Interviewer: What is the target?

Designer: Translation initiation factor IF-1 from Myxococcota, a small protein that helps bacterial ribosomes begin protein synthesis. The site is a patch of strands and adjoining loops, mixing hydrophobic and charged side chains.

Interviewer: The target sequence is MSTRKRRPGGRRKKKKKKRKDFDGPQEQRDDHIKLEGVVTNVFAGGQFEVETDAGTKVRAQLCGRMRKFRIRVILGDRVTVALSPYDLTHGMIVYRAK

The starting binder is an antibody Fv, numbered sequentially along each chain: VH: QVQLQESGPGLVKPSETLSLTCTVSGGSSSTIIILSGWIRQPPGKGLEWIGSILKPRRTKYNPSLKSRVTISVDTSKNQFSLKMNSMTAADTAVYYCARTEIELLDKSGKDPLIIKMYWGQGTLVTVSS VL: QSALTQPPSVSGAPGQRVAISCTGSSAIIGFGDNLHWYQQLPRTAPKLLIYGNNQRSSGVPDRFSGSQSGTSASLVITGLQPEDEADYFCQSYDRREEAAVFGTGTKVTVL

A model of the two together, with the target as the first chain:
């Protein structure tokens, strides 16, 4: 029970804690494009390749909520990716189906 | 059939604020995602992206300009606007409005995303005392 | 200051093939199908030619083609025509800076 909590680092409070990658817009964004697909590759650093049902491939990482709740995503999982209209080849995995 | 037209002053004094409006006509409401933006081109030079807007409070700006740029949209008038503070001679350029329409195909379809892009004619803005 | 570099100019005779390179860091180019090409005829607004590395926009002749490999992309014009004399810009998205980035531009001259 002595290792229940670990803060990331003291210096992070000195600089504004806004981390656009963690609590990013994909979870509250109705202007992102949501596509369903299957995980076709898993890369280092928490990166995934997803082949969408339309046959396109995207590079994605887990959204902040899924990382916070330690949701695991592996090869072959069916997922939903959220893409910014600014970059249709990269996005966030926002949901894992069974 | 979509047409864009820039409007605003062609001459701005140093330190003043540029205000431009882009009026969109002929557009379809059936388009799923619309990205409206501003690009500029100094005379004889290349293109520089200023910023883009998806909807109110969903904007992205060129980091080098972000501190003095605001882009807004007025859907009731089919218009979007650029406001740029603290103009200098280095800001003299042709200013273009642009509209990107992204059509999502059904997830059962085989066709890729369809992207259409429309540009205004451009308006020269000169910053001179 | 563009992070996408193009040759300042290329030239060819009518009917020949020309190629325009666009190179940048791996942060800007080489992450899938996100590289676009624009044609700008003299005194006109740019026009989208190629999107998603290799997809021709509506009405673009098939003598225009795009490709991307590694941190480099290429626009190829075969069967060069006098009306192809224009400036050409590549464009990508810098995900680190969250910004669209245009290339330095290439003037194509038809001899």
């Amino acid at each position: 029970m002595s290792t229940r909590k670990r803060r990331p680092g003291g210096r992070r409070k000195k600089k504004k804690k806004k981390r656009k990658d963690f609590d990013g817009p994909q979870e509250q964004r109705d202007d992102h494009i949501k596509l369903e697909g299957v995980v076709t590759n898993v890369f280092a650093g928490g990166q995934f390749e997803v082949e969408t049902d339309a046959g396109t491939k995207v590079r994605a990482q887990l959204c902040g909520r899924m990382r916070k709740f330690r949701i695991r995503v592996i090869l072959g999982d069916r997922v939903t990716v959220a893409l910014s209209p600014y970059d249709l080849t990269h996005g966030m995995i926002v949901y894992r189906a069974k | 059939q979509v047409q864009l037209q820039e409007s605003g002053p062609g001459l701005v004094k140093p330190s003043e604020t540029l205000s431009l409006t882009c009026t969109v006509s002929g557009g379809s409401s059936s388009t799923i995602i619309i990205l409206s933006g501003w690009i500029r081109q100094p005379p004889g030079k290349g293109l520089e992206w200023i910023g883009s807007i998806l909807k109110p409070r969903r904007t992205k700006y060129n980091p080098s300009l972000k501190s003095r740029v605001t882009i807004s949209v007025d859907t009731s008038k089919n218009q979007f606007s650029l406001k740029m503070n603290s103009m200098t001679a280095a800001d003299t350029a042709v200013y273009y409005c642009a509209r990107t329409e992204i059509e999502l195909l059904d997830k059962s379809g085989k066709d890729p995303l369809i992207i259409k892009m429309y540009w205004g004619q451009g308006t020269l803005v000169t910053v001179s005392s | 200051q563009s992070a996408l570099t193009q040759p300042p100019s290329v030239s060819g005779a009518p009917g020949q093939r020309v190629a325009i390179s666009c190179t940048g860091s791996s942060a800007i180019i080489g992450f899938g199908d996100n590289l676009h090409w624009y044609q700008q005829l003299p005194r006109t607004a740019p026009k989208l030619l190629i999107y998603g590395n290799n997809q021709r926009s509506s009405g673009v002749p098939d003598r225009f083609s795009g490709s991307q490999s590694g941190t480099s992309a290429s626009l190829v014009i075969t069967g060069l025509q006098p009306e192809d004399e224009a400036d050409y810009f590549c464009q990508s998205y810098d995900r680190r800076e969250e910004a669209a980035v245009f290339g330095t531009g290439t003037k194509v001259t038809v001899l």

What is the evidence for binding?

Designer: All structures and outcomes here are computed, and none is measured. Each design is built on the best design so far and compared with it.

Interviewer: What about heavy I33→L / light N34→R / light E98→Y?

Designer: Heavy I33 rests against target I33 and P85, light N34 meets target T89, and light E98 has no consistent partner. The modelled interaction gets weaker, so the starting design stays. No reliable pose emerges, leaving no contacts to explain the loss.

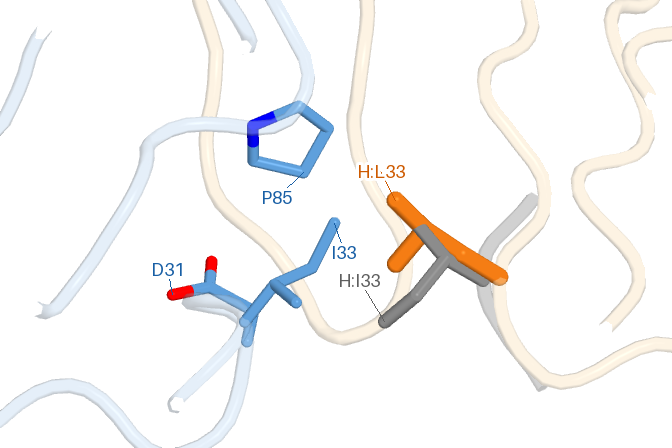
Heavy I33→L overlaid on the earlier pose near target D31, I33 and P85, with the old side chain gray, the new one orange and target residues blue. Dashes in these pictures mark polar contacts in a single prediction; the text counts only contacts that most of the models share.

Interviewer: And heavy R58→S / light A100→H?

Designer: Heavy R58 forms a salt bridge with target D31 but lies against the like-charged target R29. Light A100 makes no lasting contact. This design is expected to be a stronger binder, and both substitutions carry forward. Both new residues hydrogen-bond to target Y86, while heavy S52 loses its bond there. The new bonds or relief of charge repulsion may help, but neither substitution can take sole credit.

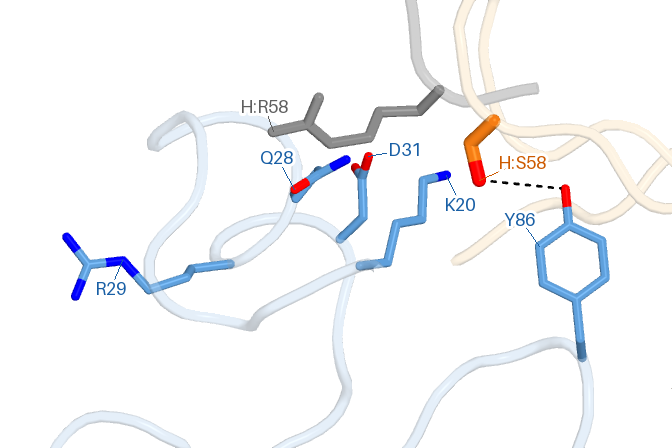
Heavy R58→S with target R29, D31 and Y86.

Interviewer: What does light H100→V do?

Designer: The histidine hydrogen-bonds to the backbone of target Y86. With valine, the modelled interaction gets stronger, and we keep it. Valine only grazes Y86, and heavy L54 and S58 lose their hydrogen bonds to that residue. However, heavy S52 regains its bond and heavy I33 reaches target D31. The benefit may come from neighboring loops settling differently.

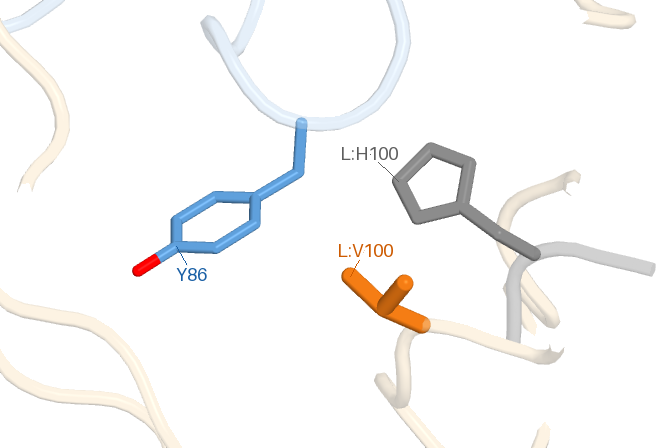
Light H100→V beside target Y86.

Interviewer: Suppose we make heavy S58→D?

Designer: The serine now just brushes target D31. Predicted binding is about the same, so serine stays. Aspartate forms a salt bridge with target R29 but sits near the negative D31, and heavy K55 comes close to the positive R29. Attraction and repulsion plausibly cancel.

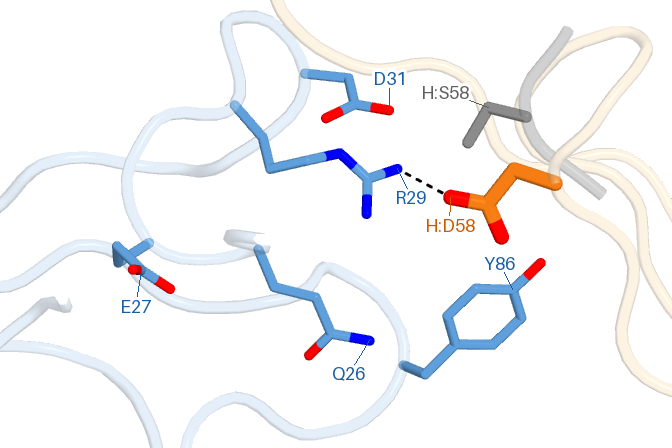
Heavy S58→D with target R29, D31 and Y86.

Interviewer: How does light E98→M fare?

Designer: The glutamate has no regular contact with the target. The design is expected to be a weaker binder and is set aside. Methionine skims target P25, heavy I33 loses target D31, and hydrogen bonds from heavy L54 and S58 to target Y86 return. These mixed changes offer no clear explanation.

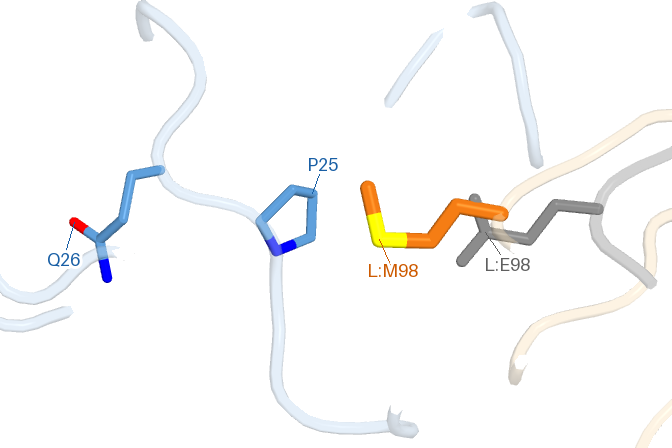
Light E98→M near target P25 and Q26.

Interviewer: What happens with heavy I102→F?

Designer: The isoleucine lies against target I33 and P85. The modelled interaction gets stronger, making this the best design so far. Phenylalanine keeps both partners as the pose shifts, bringing heavy I33 against target H32 and heavy L104 against target L35. A broad aromatic ring probably covers this hydrophobic patch better.

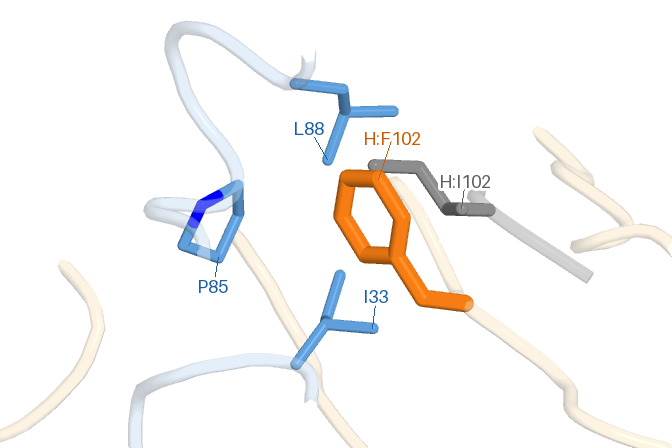
Heavy I102→F with target I33, P85 and L88.

Interviewer: And heavy P112→V / light D33→S / light Y93→W?

Designer: Heavy P112 grazes target A54, light D33 brushes target T56 and T89, and light Y93 leans on target Y86 and D87. Together they give what is expected to be a stronger binder, and all three are retained. Valine and serine remain peripheral, tryptophan keeps the tyrosine's partners, and heavy L104 leaves target L35. The larger ring may fit better, though its contribution is not isolated.

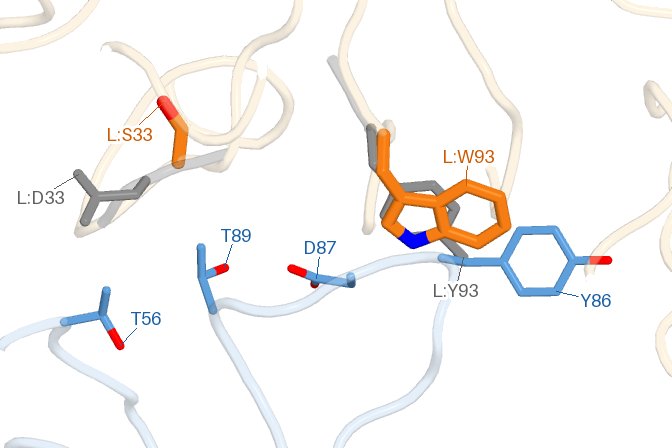
Light Y93→W and light D33→S with target T56, Y86, D87 and T89.

Interviewer: What comes of heavy D111→Q / light V100→H?

Designer: Heavy D111 lightly touches target A54, and light V100 now has no stable contact. The modelled interaction is essentially unchanged, so neither is adopted. Glutamine meets target L35 and D53 and hydrogen-bonds to the backbone of target E36, while histidine contacts target Y86. Heavy L113 loses target I33 and L88, which may offset those gains.

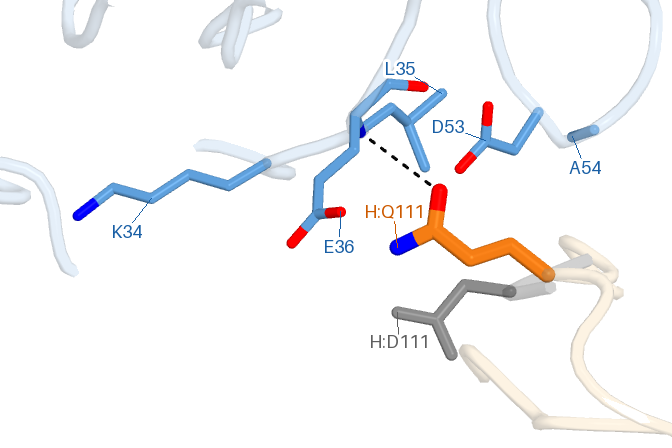
Heavy D111→Q with target L35, E36, D53 and A54.

Interviewer: How about heavy L35→Y?

Designer: This leucine sits against target Y86. With tyrosine, the design is expected to be a weaker binder, so leucine remains. The ring touches both target P85 and Y86, but heavy L113 parts from target L88. Its bulk or polar hydroxyl may disturb the surrounding fit.

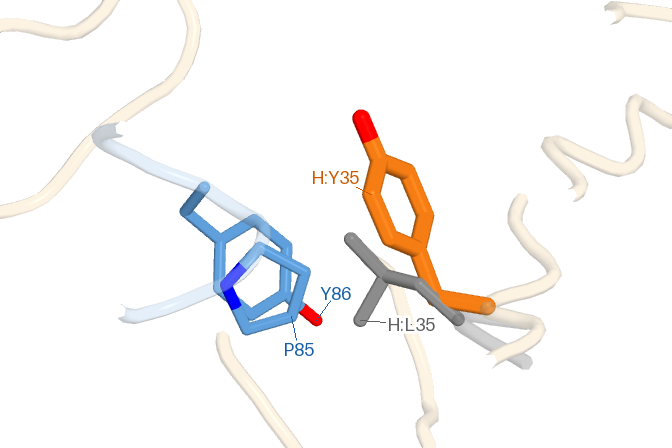
Heavy L35→Y beside target P85 and Y86.

Interviewer: Take heavy S58→T / heavy K60→Y / heavy F102→H.

Designer: Heavy S58 brushes target D31, heavy K60 lies along target Y86, and heavy F102 covers target I33 and P85. The modelled interaction gets much weaker, and the design is dropped. Threonine grazes target R29 and D31, tyrosine keeps Y86, and histidine keeps both partners, adding a hydrogen bond to the P85 backbone. The pose moves and heavy L54 loses P85. A polar ring on a hydrophobic patch is a plausible cause, but any of the three could contribute.

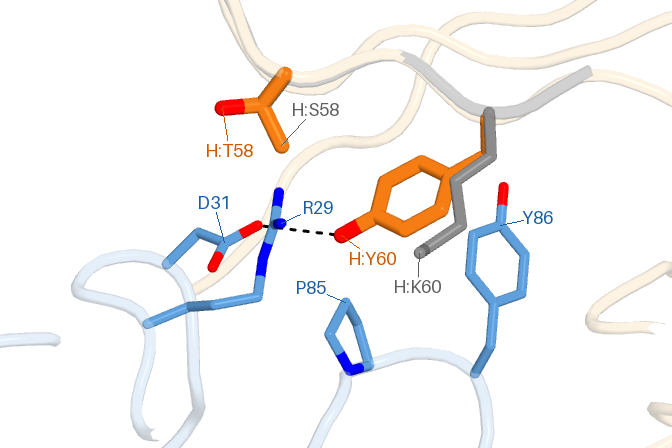
Heavy K60→Y and heavy S58→T, with the old binder overlaid on the new pose, near target R29, D31, P85 and Y86.

Interviewer: What about heavy P56→R / light N34→A?

Designer: Heavy P56 has no persistent partner, while light N34 rests on target T89. The result is expected to be a weaker binder and is not kept. Arginine finds no partner either, and alanine hardly reaches T89. The pose shifts, and despite new contacts elsewhere, light F31 loses target E49, K57 and V58. That loss may matter, though either substitution could be responsible.

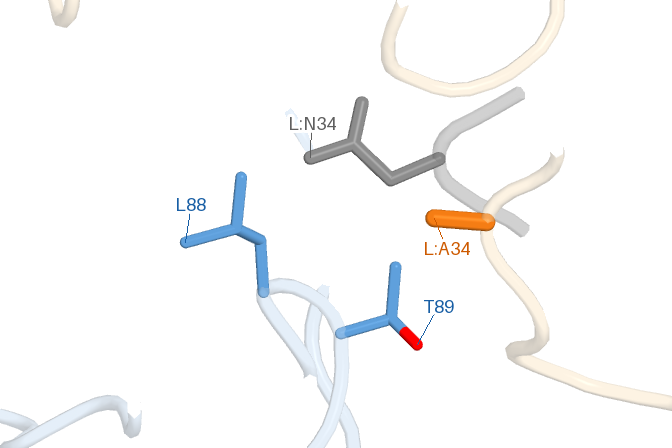
Light N34→A near target L88 and T89.

Interviewer: And heavy L35→V?

Designer: The leucine's partner is still target Y86. The modelled interaction holds about level, and leucine stays. Valine contacts target P85 and Y86, as tyrosine does, so reaching P85 is not enough to help. The position seems to suit a modest aliphatic side chain.

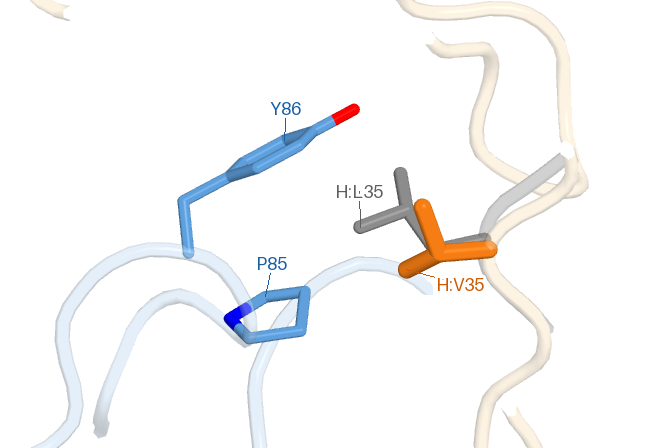
Heavy L35→V beside target P85 and Y86.

Interviewer: What does heavy I33→V do?

Designer: The isoleucine spans target D31, H32, I33 and P85. The design is expected to bind about equally well, so the best design so far stands. Valine keeps all but H32, suggesting that this contact adds little.

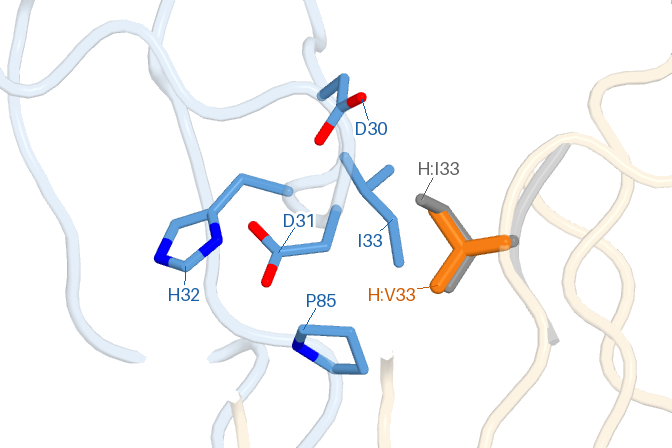
Heavy I33→V with target D31, H32, I33 and P85.

Interviewer: How does light R95→V turn out?

Designer: The arginine lies against target D87 and H90. Here the modelled interaction gets weaker, and arginine is retained. Valine scarcely reaches either residue, the pose shifts, and light F31 loses target K57. Arginine's length probably matters, and its charge may suit the acidic D87.

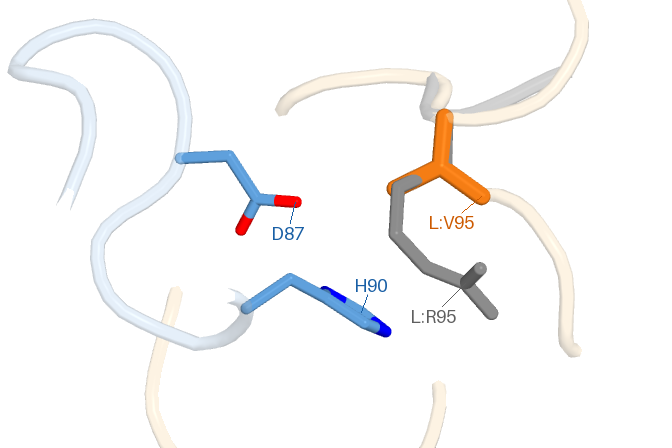
Light R95→V, with the old binder overlaid on the new pose, near target D87 and H90.

Interviewer: And heavy L54→I?

Designer: The leucine touches target D31, P85 and Y86. Predicted binding shows no real change, and leucine stays. Isoleucine loses Y86 as the pose shifts, while heavy K55 settles against target D30 and heavy S58 against target D31, perhaps compensating.

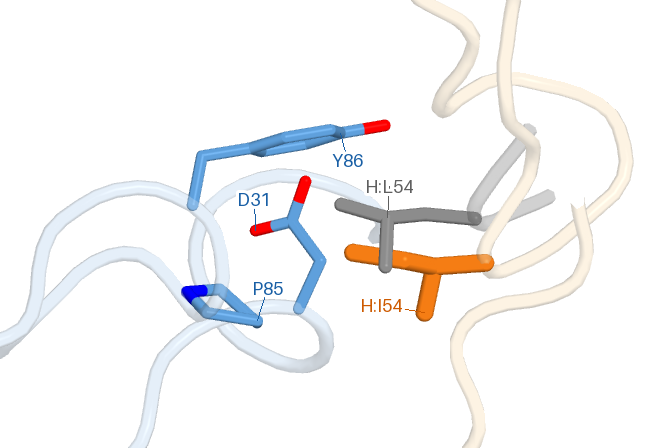
Heavy L54→I with target D31, P85 and Y86.

Interviewer: Which design is best overall?

Designer: The one carrying heavy R58→S / heavy I102→F / heavy P112→V / light D33→S / light Y93→W / light A100→V. It is expected to be a far stronger binder than the start, and its interface is modelled with confidence.

Its sequence is VH: QVQLQESGPGLVKPSETLSLTCTVSGGSSSTIIILSGWIRQPPGKGLEWIGSILKPRSTKYNPSLKSRVTISVDTSKNQFSLKMNSMTAADTAVYYCARTEFELLDKSGKDVLIIKMYWGQGTLVTVSS VL: QSALTQPPSVSGAPGQRVAISCTGSSAIIGFGSNLHWYQQLPRTAPKLLIYGNNQRSSGVPDRFSGSQSGTSASLVITGLQPEDEADYFCQSWDRREEAVVFGTGTKVTVL

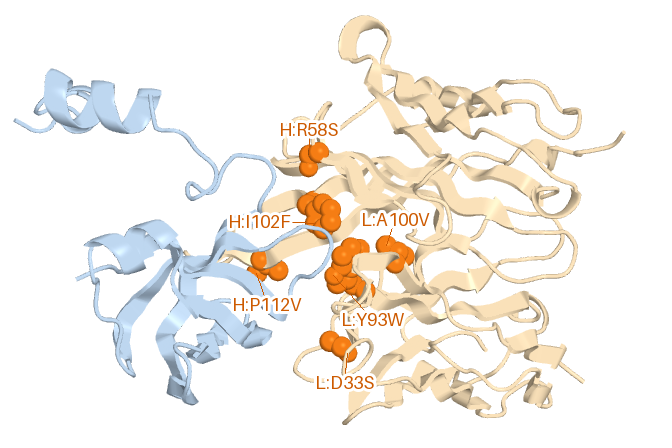
The final complex, with the target pale blue, the binder pale orange and side chains that differ from the start as orange spheres.

Interviewer: What does this target want from a binder?

Designer: The predictions favor hydrophobic cover over target I33, P85 and L88, supplied by phenylalanine at heavy 102 and aliphatic residues at heavy 33, 54 and 113. Target Y86 is surrounded by heavy L35, L54 and K60 and light W93, with a backbone hydrogen bond involving heavy S52. At the edges, heavy K55 pairs with target D30, the long light R95 reaches target D87 and H90, and the aromatic light F31 lies across target E49, K57, V58 and R59.

They favor avoiding tyrosine at heavy 35, valine at light 95 and methionine at light 98, and, less certainly, a polar ring at heavy 102. A small neutral residue is sufficient at heavy 58, near opposing target charges. Extra hydrogen bonds alone do not reliably strengthen the modelled interaction.